# Mutating a minibinder against GrdX

A tryptophan marks this site on GrdX, a protein from Lactobacillales. It sits in a loop just before a target helix that mixes charged and hydrophobic side chains. The binder is a 69-residue minibinder with three helices. Every structure here, and every gain, loss or lack of change, is a computational estimate rather than a measurement.

Target sequence: MKIITNNPLVAKEIDNIPIDFIEGSYRDVLLKAHRDIVENSYALLTHPLSGSIKPNETVYKSIIVAPQKSHSVDMESLVIVEKAIDVYDHFQEMRKTPDWNERILEDFAVVDFHIIQGAISQIQVPPRYL

Starting binder: QLSLVEVLHEFGKIAFGGPRNERDADRLEEAINELQREIRAKYSSEVYERAFRIFYAMLEEAREEIRAQ

A model of the two together, with the target as the first chain:
Amino acid sequence: MKIITNNPLVAKEIDNIPIDFIEGSYRDVLLKAHRDIVENSYALLTHPLSGSIKPNETVYKSIIVAPQKSHSVDMESLVIVEKAIDVYDHFQEMRKTPDWNERILEDFAVVDFHIIQGAISQIQVPPRYL
Amino acid sequence: QLSLVEVLHEFGKIAFGGPRNERDADRLEEAINELQREIRAKYSSEVYERAFRIFYAMLEEAREEIRAQ
Repeated sequence: MKIITNNPLVAKEIDNIPIDFIEGSYRDVLLKAHRDIVENSYALLTHPLSGSIKPNETVYKSIIVAPQKSHSVDMESLVIVEKAIDVYDHFQEMRKTPDWNERILEDFAVVDFHIIQGAISQIQVPPRYL
Repeated sequence: QLSLVEVLHEFGKIAFGGPRNERDADRLEEAINELQREIRAKYSSEVYERAFRIFYAMLEEAREEIRAQ
């Protein structure tokens, strides 16, 4: 699996999972996930809007994807990511991302980092009940 | 117990649709204050304080939008 992210804190602090770092917006992260789903047979392990109250105001986003053995497109992932892009674009049409000060940008980065750490833990925890 | 994702979800519910006027913004602020008091009573992790700074920053953006109409 890999993490697609524009969050520099994620890229710096997570060293045990491949990072696909995007120098760009949240939309650019969504577009990379879409390309990987369509062209490289990846599936979503996390929801691309998770932790996004207003997608147009959210600066940093991390998404976990995993390759499939099949070369077919995972249709569930495709529908989810395409809807996420549509939702993002709808909010961006209503209002552009605010010019957040440095303190708020750091807060977004730390919050996204904790969300993705929680997601990693849930994905990597083996079934203990066996 | 409320995880960070659950706190974000609770804020999303109270901020749904966004405030349309100053009265709605005041009600949203009161709801954010109450959620923050509830979280502070149970948790002391720095990440929750960062989340609430985001919530208040988002509220201020909404107030600026209202005032610009």

In the starting model, binder helix 3 runs from the target's H114 past D107 to the tryptophan, W100, while helix 1 meets the target's I53, V111 and I115. Each candidate is made from and compared with the parent sequence, meaning the best design up to that point. Mutations always refer to the binder.

## 1. R50Y+E61L

R50Y+E61L is predicted to diminish binding sharply. In the parent sequence, R50 forms salt bridges with the target's E106 and D107, and E61 forms one with the target's R95. Tyrosine and leucine are uncharged, so helix 3 gives up charge pairing at two separate places. The candidate has no reliable pose, and the loss cannot be assigned to either mutation.

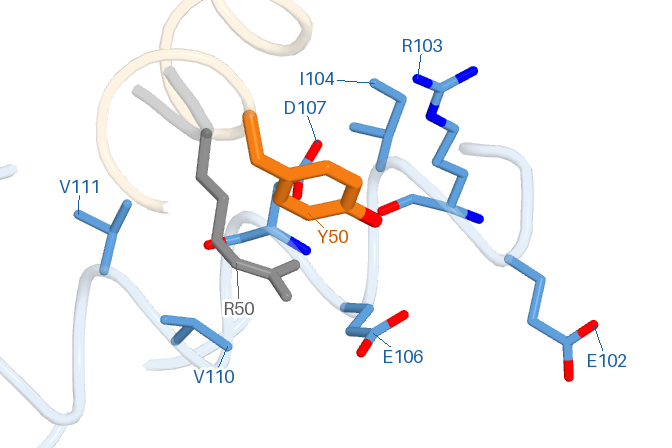
R50Y laid onto the parent pose near the target's E106, D107 and V110, with the old side chain gray, the new one orange and target residues blue. These views use one predicted model apiece and draw its polar contacts as dashes; some don't hold up in repeat predictions, and the text doesn't count them.

## 2. L8Y+R53Q

With L8Y+R53Q, the modelled interaction gets much weaker. L8 on helix 1 normally nestles among the target's I53, V111 and I115, while the binder's R53 pairs with the target's D107. Tyrosine may be too bulky or polar for that hydrophobic patch, and glutamine cannot form a salt bridge. Both explanations are inferences, since the complex cannot be modelled with confidence.

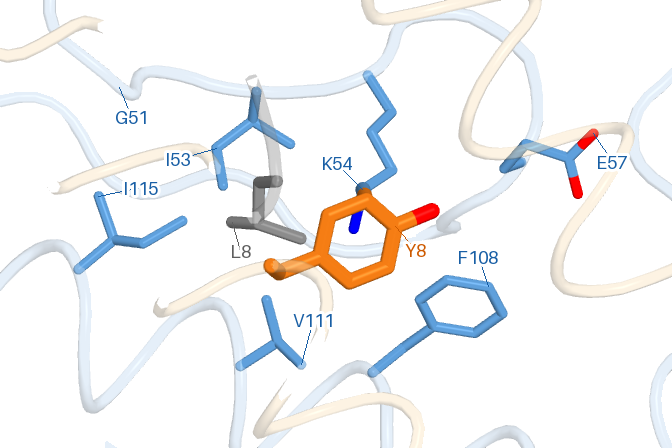
L8Y with the target's I53, V111 and I115.

## 3. V5L+E61Q

V5L+E61Q leaves predicted affinity about the same. Leucine at binder position 5 touches the target's I115, as valine does. Q61 loses the salt bridge to the target's R95 but still lies against P98 and W100, and the binder's E65 adds packing with R95. The charge at position 61 therefore looks dispensable in this setting. The parent sequence is retained.

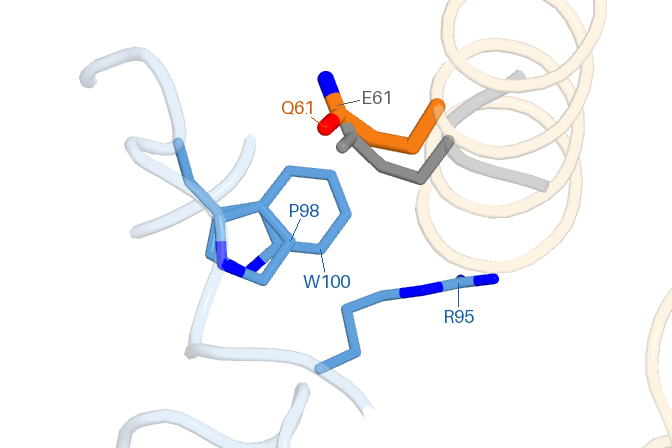
E61Q beside the target's R95, P98 and W100.

## 4. L4F+M58H

L4F+M58H is computed to be strongly unfavorable. The parent's L4 rests on the target's V111, and its M58 reaches the target's E57, W100 and F108. Both flexible side chains become rigid rings, and histidine also brings polarity to a largely aromatic surface. Either could disturb the fit, but there is no dependable pose to tell which.

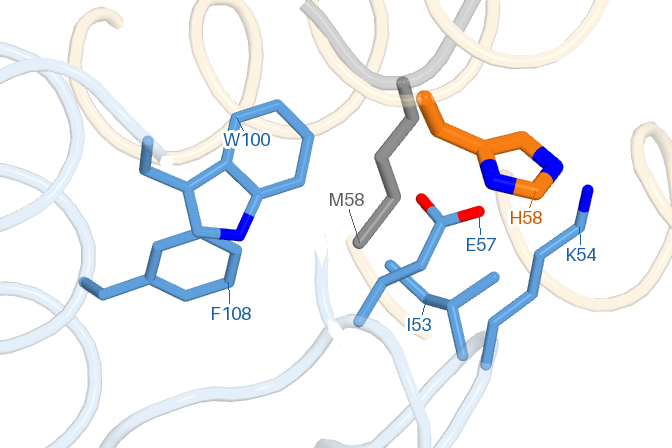
M58H laid onto the parent pose among the target's E57, W100 and F108.

## 5. L4V+V47S

Predicted affinity is far lower for L4V+V47S. The shortened side chain at binder position 4 moves from the target's V111 to I115. On helix 3, S47 keeps contact with the target's H114 but also lets go of V111. Losing hydrophobic cover over V111 from two binder helices at once is a plausible cause.

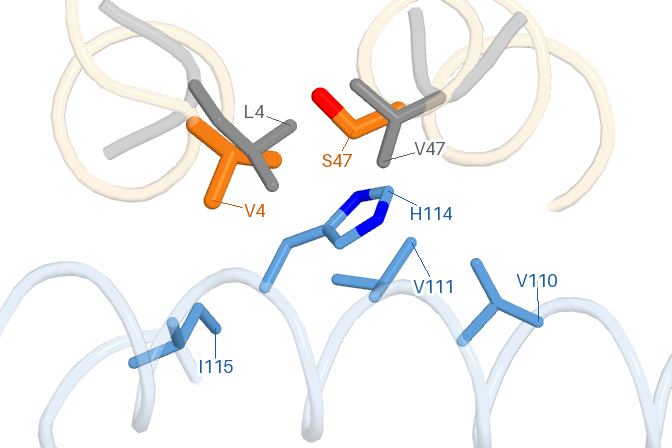
V47S and L4V near the target's V111, H114 and I115.

## 6. I54M+E61M

The modelled interaction gets weaker with I54M+E61M. The binder's M54 meets the same target residues as isoleucine: D107, F108 and V111. M61 keeps the target's P98 and W100 and loses the R95 salt bridge, while the binder's E65 gains packing with R95. Candidate 3 tolerates the same change in contacts, so suspicion falls on methionine's shape at position 54, although this pair does not isolate it.

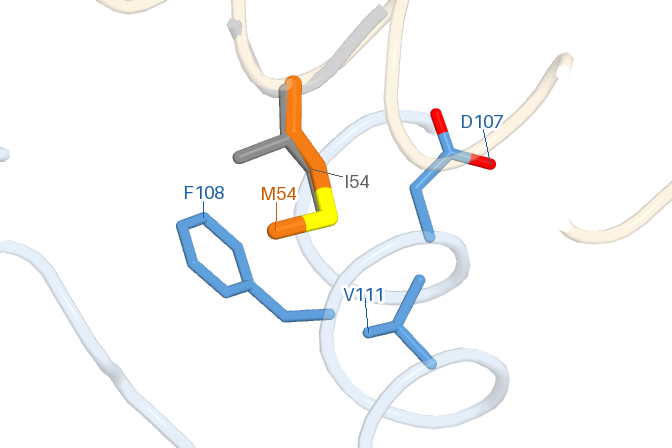
I54M against the target's D107, F108 and V111.

## 7. R53Y+I54V

For R53Y+I54V, the computed effect is highly unfavorable. No trustworthy pose emerges. In the parent sequence, these neighbors on helix 3 both contact the target's D107, and the binder's I54 also reaches F108 and V111. Tyrosine removes a positive charge and valine removes a carbon from the middle of the interface, so charge pairing and packing may suffer together.

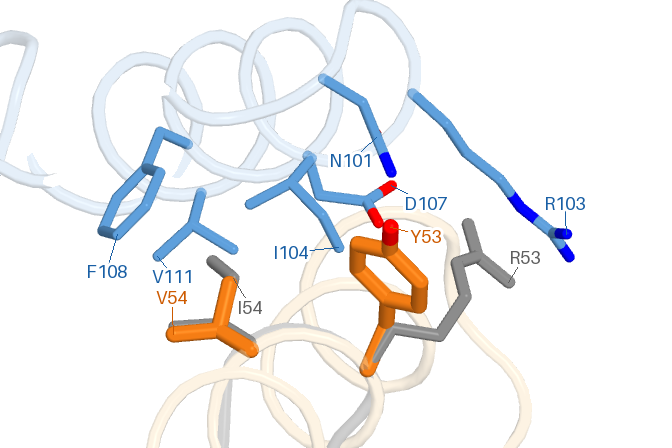
I54V and R53Y laid onto the parent pose near the target's R103, D107, F108 and V111.

## 8. V5S+E61D

V5S+E61D is predicted to diminish binding greatly. Serine puts a small polar group where the binder's V5 touches the target's I115. Aspartate retains the charge of E61 but is shorter, so it may reach the target's R95, P98 and W100 less well. With the binder's placement uncertain, the only firm lesson is that keeping this charge does not suffice.

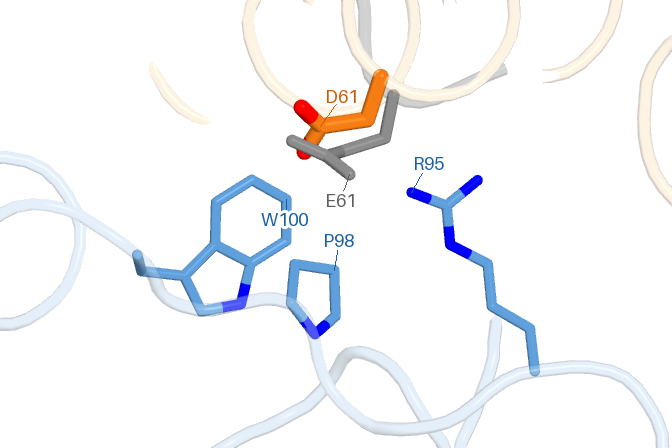
E61D laid onto the parent pose beside the target's R95, P98 and W100.

## 9. I54L+F55M

Predicted affinity is lower with I54L+F55M. The binder's L54 still contacts the target's D107, F108 and V111, but the neighboring binder residue R53 loses its packing against D107. M55 gives up the faint contact that phenylalanine makes with the target's I53. As in candidate 6, position 54 keeps its partners while the design declines, which suggests that isoleucine's particular branching matters. F55M could also contribute.

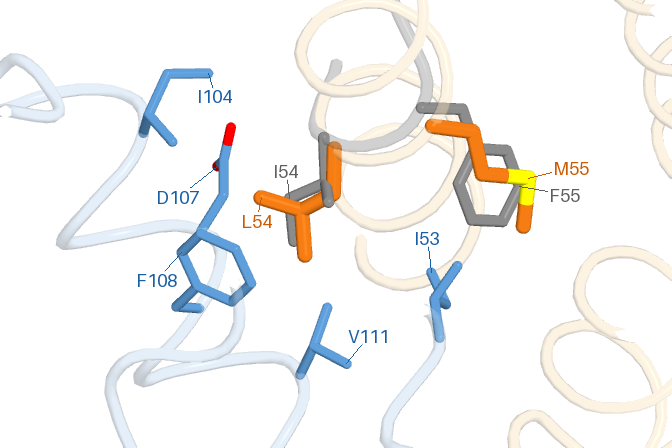
I54L and F55M with the target's I53, D107, F108 and V111.

## 10. A51P+M58A

A51P+M58A makes the modelled interaction far weaker. The binder's A51 only grazes the target's V111, but it lies within helix 3, where proline would interrupt backbone hydrogen bonding. Alanine at position 58 removes most of the side chain that meets the target's E57, W100 and F108. A distorted helix or an unfilled space could each explain why no convincing pose is found.

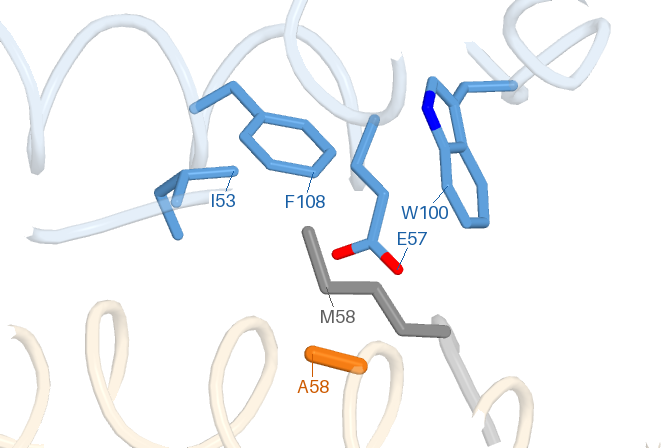
M58A with the target's I53, E57, W100 and F108.

## 11. R53E+E65T

The pair R53E+E65T is computed to be very unfavorable. In the parent sequence, the binder's R53 bridges to the target's D107 and E65 to the target's R95. Glutamate at 53 might suit the nearby target residue R103, but it would face a like charge in D107, and threonine cannot replace the bridge to R95. These expectations come from chemistry, as the candidate's pose is unresolved.

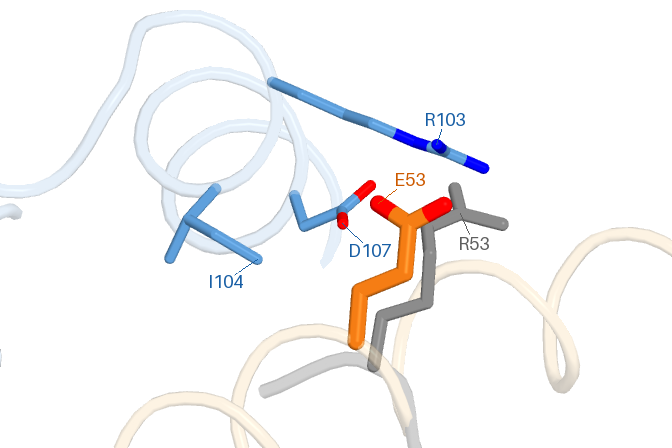
R53E laid onto the parent pose near the target's R103, I104 and D107.

## 12. V5R+R53F

With V5R+R53F, predicted affinity is much lower. Arginine places a charge at the binder position that touches the target's I115, and phenylalanine cannot pair with the target's D107. Again the model cannot place the binder reliably. Glutamine, tyrosine, glutamate and phenylalanine at binder position 53 all accompany large losses. This points to a need for the positive charge, though each comes with a second mutation.

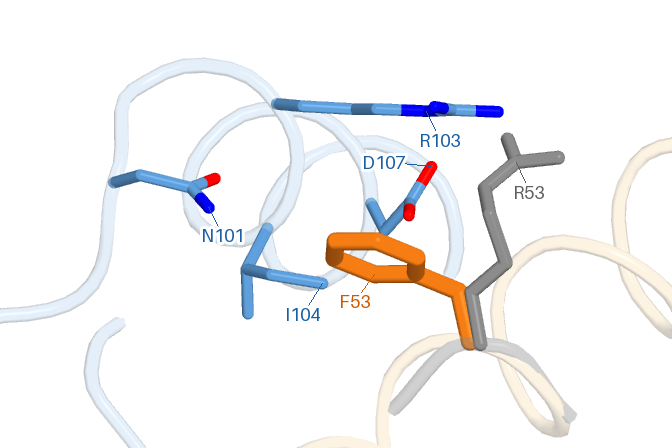
R53F laid onto the parent pose near the target's R103, I104 and D107.

## 13. F16E+K42Q

F16E+K42Q is predicted to boost binding. Neither binder position, 16 in a loop or 42 on helix 2, holds a consistent contact with the target before or after mutation, so contacts do not explain the gain. The pair removes an aromatic group and makes the binder more negative, which might act through its fold or overall charge. Both mutations are carried forward as the new parent sequence.

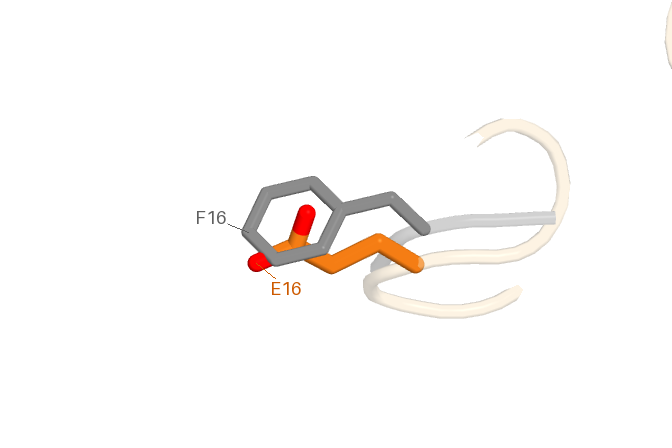
F16E, with no target residue close enough to be drawn.

## 14. A15V+A57R

Against the new parent sequence, A15V+A57R is computed to be unfavorable. V15 on helix 1 brushes the target's I53 and K54, where alanine brushes only K54. The binder's R57 touches the target's W100 and I104 just as alanine does, but the binder's I54 loses the target's V111. The long arginine may be nudging helix 3 out of position, although a role for V15 cannot be excluded.

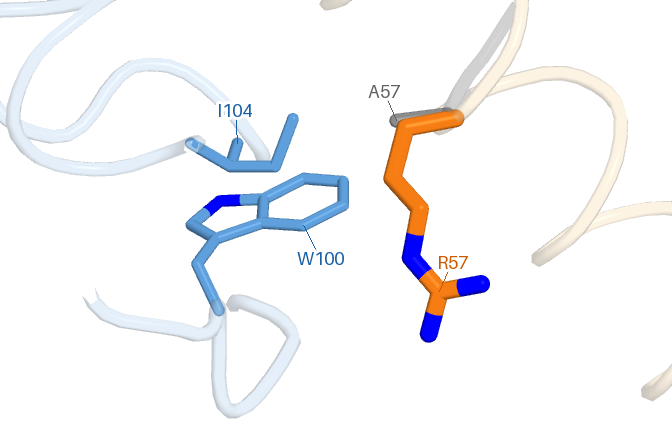
A57R beside the target's W100 and I104.

## 15. R50Q+A57L

The modelled interaction gets considerably weaker with R50Q+A57L. The binder's Q50 keeps contact with the target's D107 and V110, but a hydrogen bond to D107 replaces the salt bridges to E106 and D107. The binder's L57 still meets the target's W100 and I104. Elsewhere, the binder's R53 loses packing with D107, and its E61 comes close to the like-charged target residue E57. Weaker charge pairing and a helix shifted by extra bulk at 57 are both plausible causes.

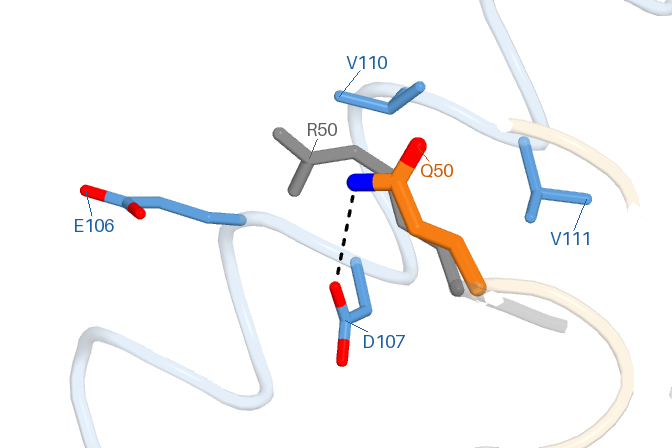
R50Q near the target's E106, D107 and V110.

## 16. F11Y+M58I

Predicted affinity is higher with F11Y+M58I. The binder's Y11 keeps the ring contact with the target's I53. I58 holds the target's E57 and W100 but no longer reaches I53 or F108, which methionine touches in the parent sequence. On helix 1, V5 leaves the target's I115, and L8 trades contact with the target's G51 for a backbone hydrogen bond to S52.

The gain may reflect better seating of the binder, though neither mutation can take sole credit. Set beside histidine and alanine, isoleucine suggests that position 58 suits a sizeable nonpolar chain. Both mutations join the parent sequence.

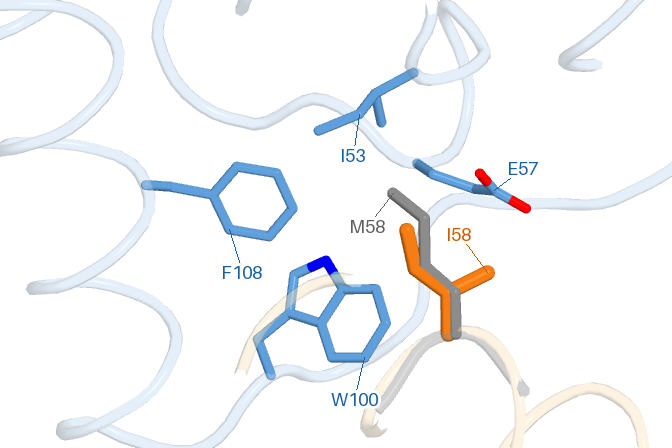
M58I with the target's I53, E57, W100 and F108.

## 17. D24E+A62Y

D24E+A62Y is computed to be roughly neutral. Position 24 on binder helix 2 stays away from the target. Y62 on helix 3 makes contacts that alanine lacks, hydrogen bonding to the target's E57 and leaning on R95. Meanwhile the binder's L8 loses its backbone hydrogen bond to the target's S52 and regains contact with G51. These changes may offset each other, and the parent sequence stands.

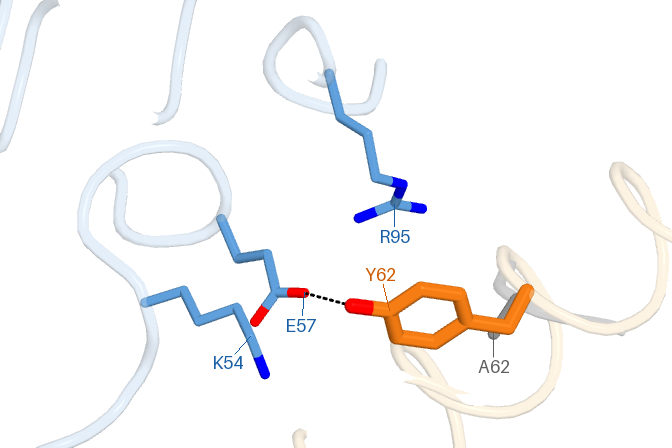
A62Y near the target's K54, E57 and R95.

## 18. V5E+A62Y

The modelled interaction is essentially unchanged by V5E+A62Y. The binder's V5 has no stable target contact in this parent sequence, and E5 only skims the target's I115, which may be why a charge is tolerated here. Y62 again rests against the target's R95, this time without the hydrogen bond to E57. The bond from the binder's L8 to the target's S52 is again lost. Neither mutation is kept.

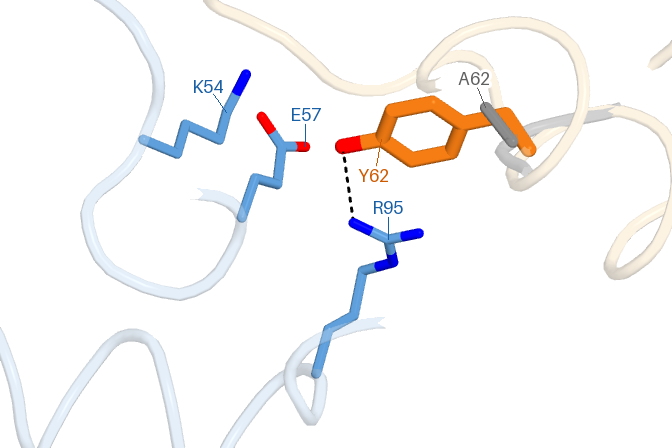
A62Y, from the candidate that also carries V5E, near the target's K54, E57 and R95.

## 19. R23A+E30R

For R23A+E30R, predicted affinity stays about level. Both positions lie on binder helix 2 and make no lasting target contact with either the old or the new side chains. A neutral result fits their place outside the interface, and the parent sequence is unchanged.

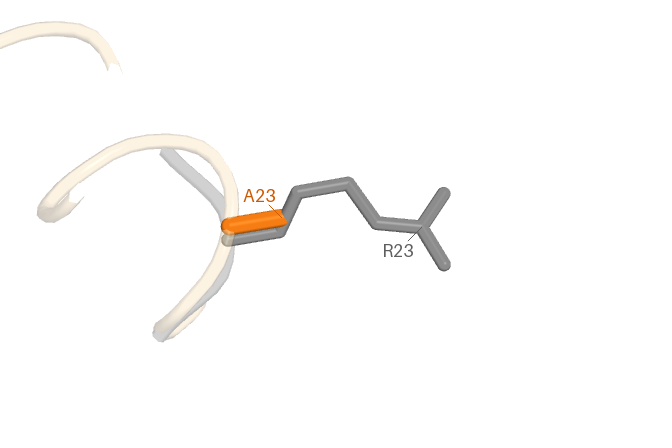
R23A, with no target residue close enough to be drawn.

## The final design

The best design overall is candidate 16, which carries F11Y+F16E+K42Q+M58I. Its interface is modelled with confidence, and its predicted affinity is higher than that of the starting binder.

Final binder: QLSLVEVLHEYGKIAEGGPRNERDADRLEEAINELQREIRAQYSSEVYERAFRIFYAILEEAREEIRAQ

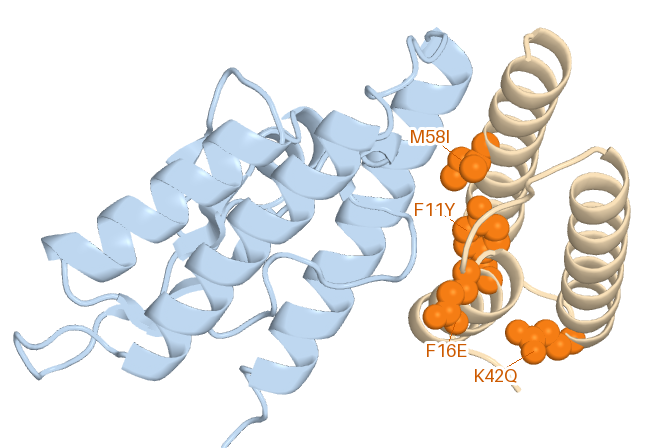
The whole final complex, with the target pale blue, the binder pale orange and the side chains that differ from the start as orange spheres.

## What GrdX wants from a binder

Because all mutations come in pairs, preferences at single positions remain inferences. The predictions favor a helix 3 that combines positive charge with closely fitted hydrophobic side chains. Arginines at binder positions 50 and 53 pair with the target's D107. Isoleucine at binder position 54 covers the target's F108 and V111, and V47 covers V111 and H114.

Around the target's W100, the predictions favor a small residue at binder position 57, isoleucine at 58, and glutamate or glutamine at 61. The binder's E65 supplies the salt bridge to the target's R95. The target's I53 takes nonpolar contact from the binder's L8, Y11 and F55, with L8 also reaching I115 and bonding through the backbone to S52.

The changes to avoid, as computed, are removing either arginine, reshaping the binder's I54, enlarging its A57, putting alanine or histidine at 58, uncovering the target's V111 and placing proline within helix 3. Added contacts at the rim, as from tyrosine at 62, bring no predicted gain here, while the predictions do favor E16 with Q42 even though neither holds a contact with the target.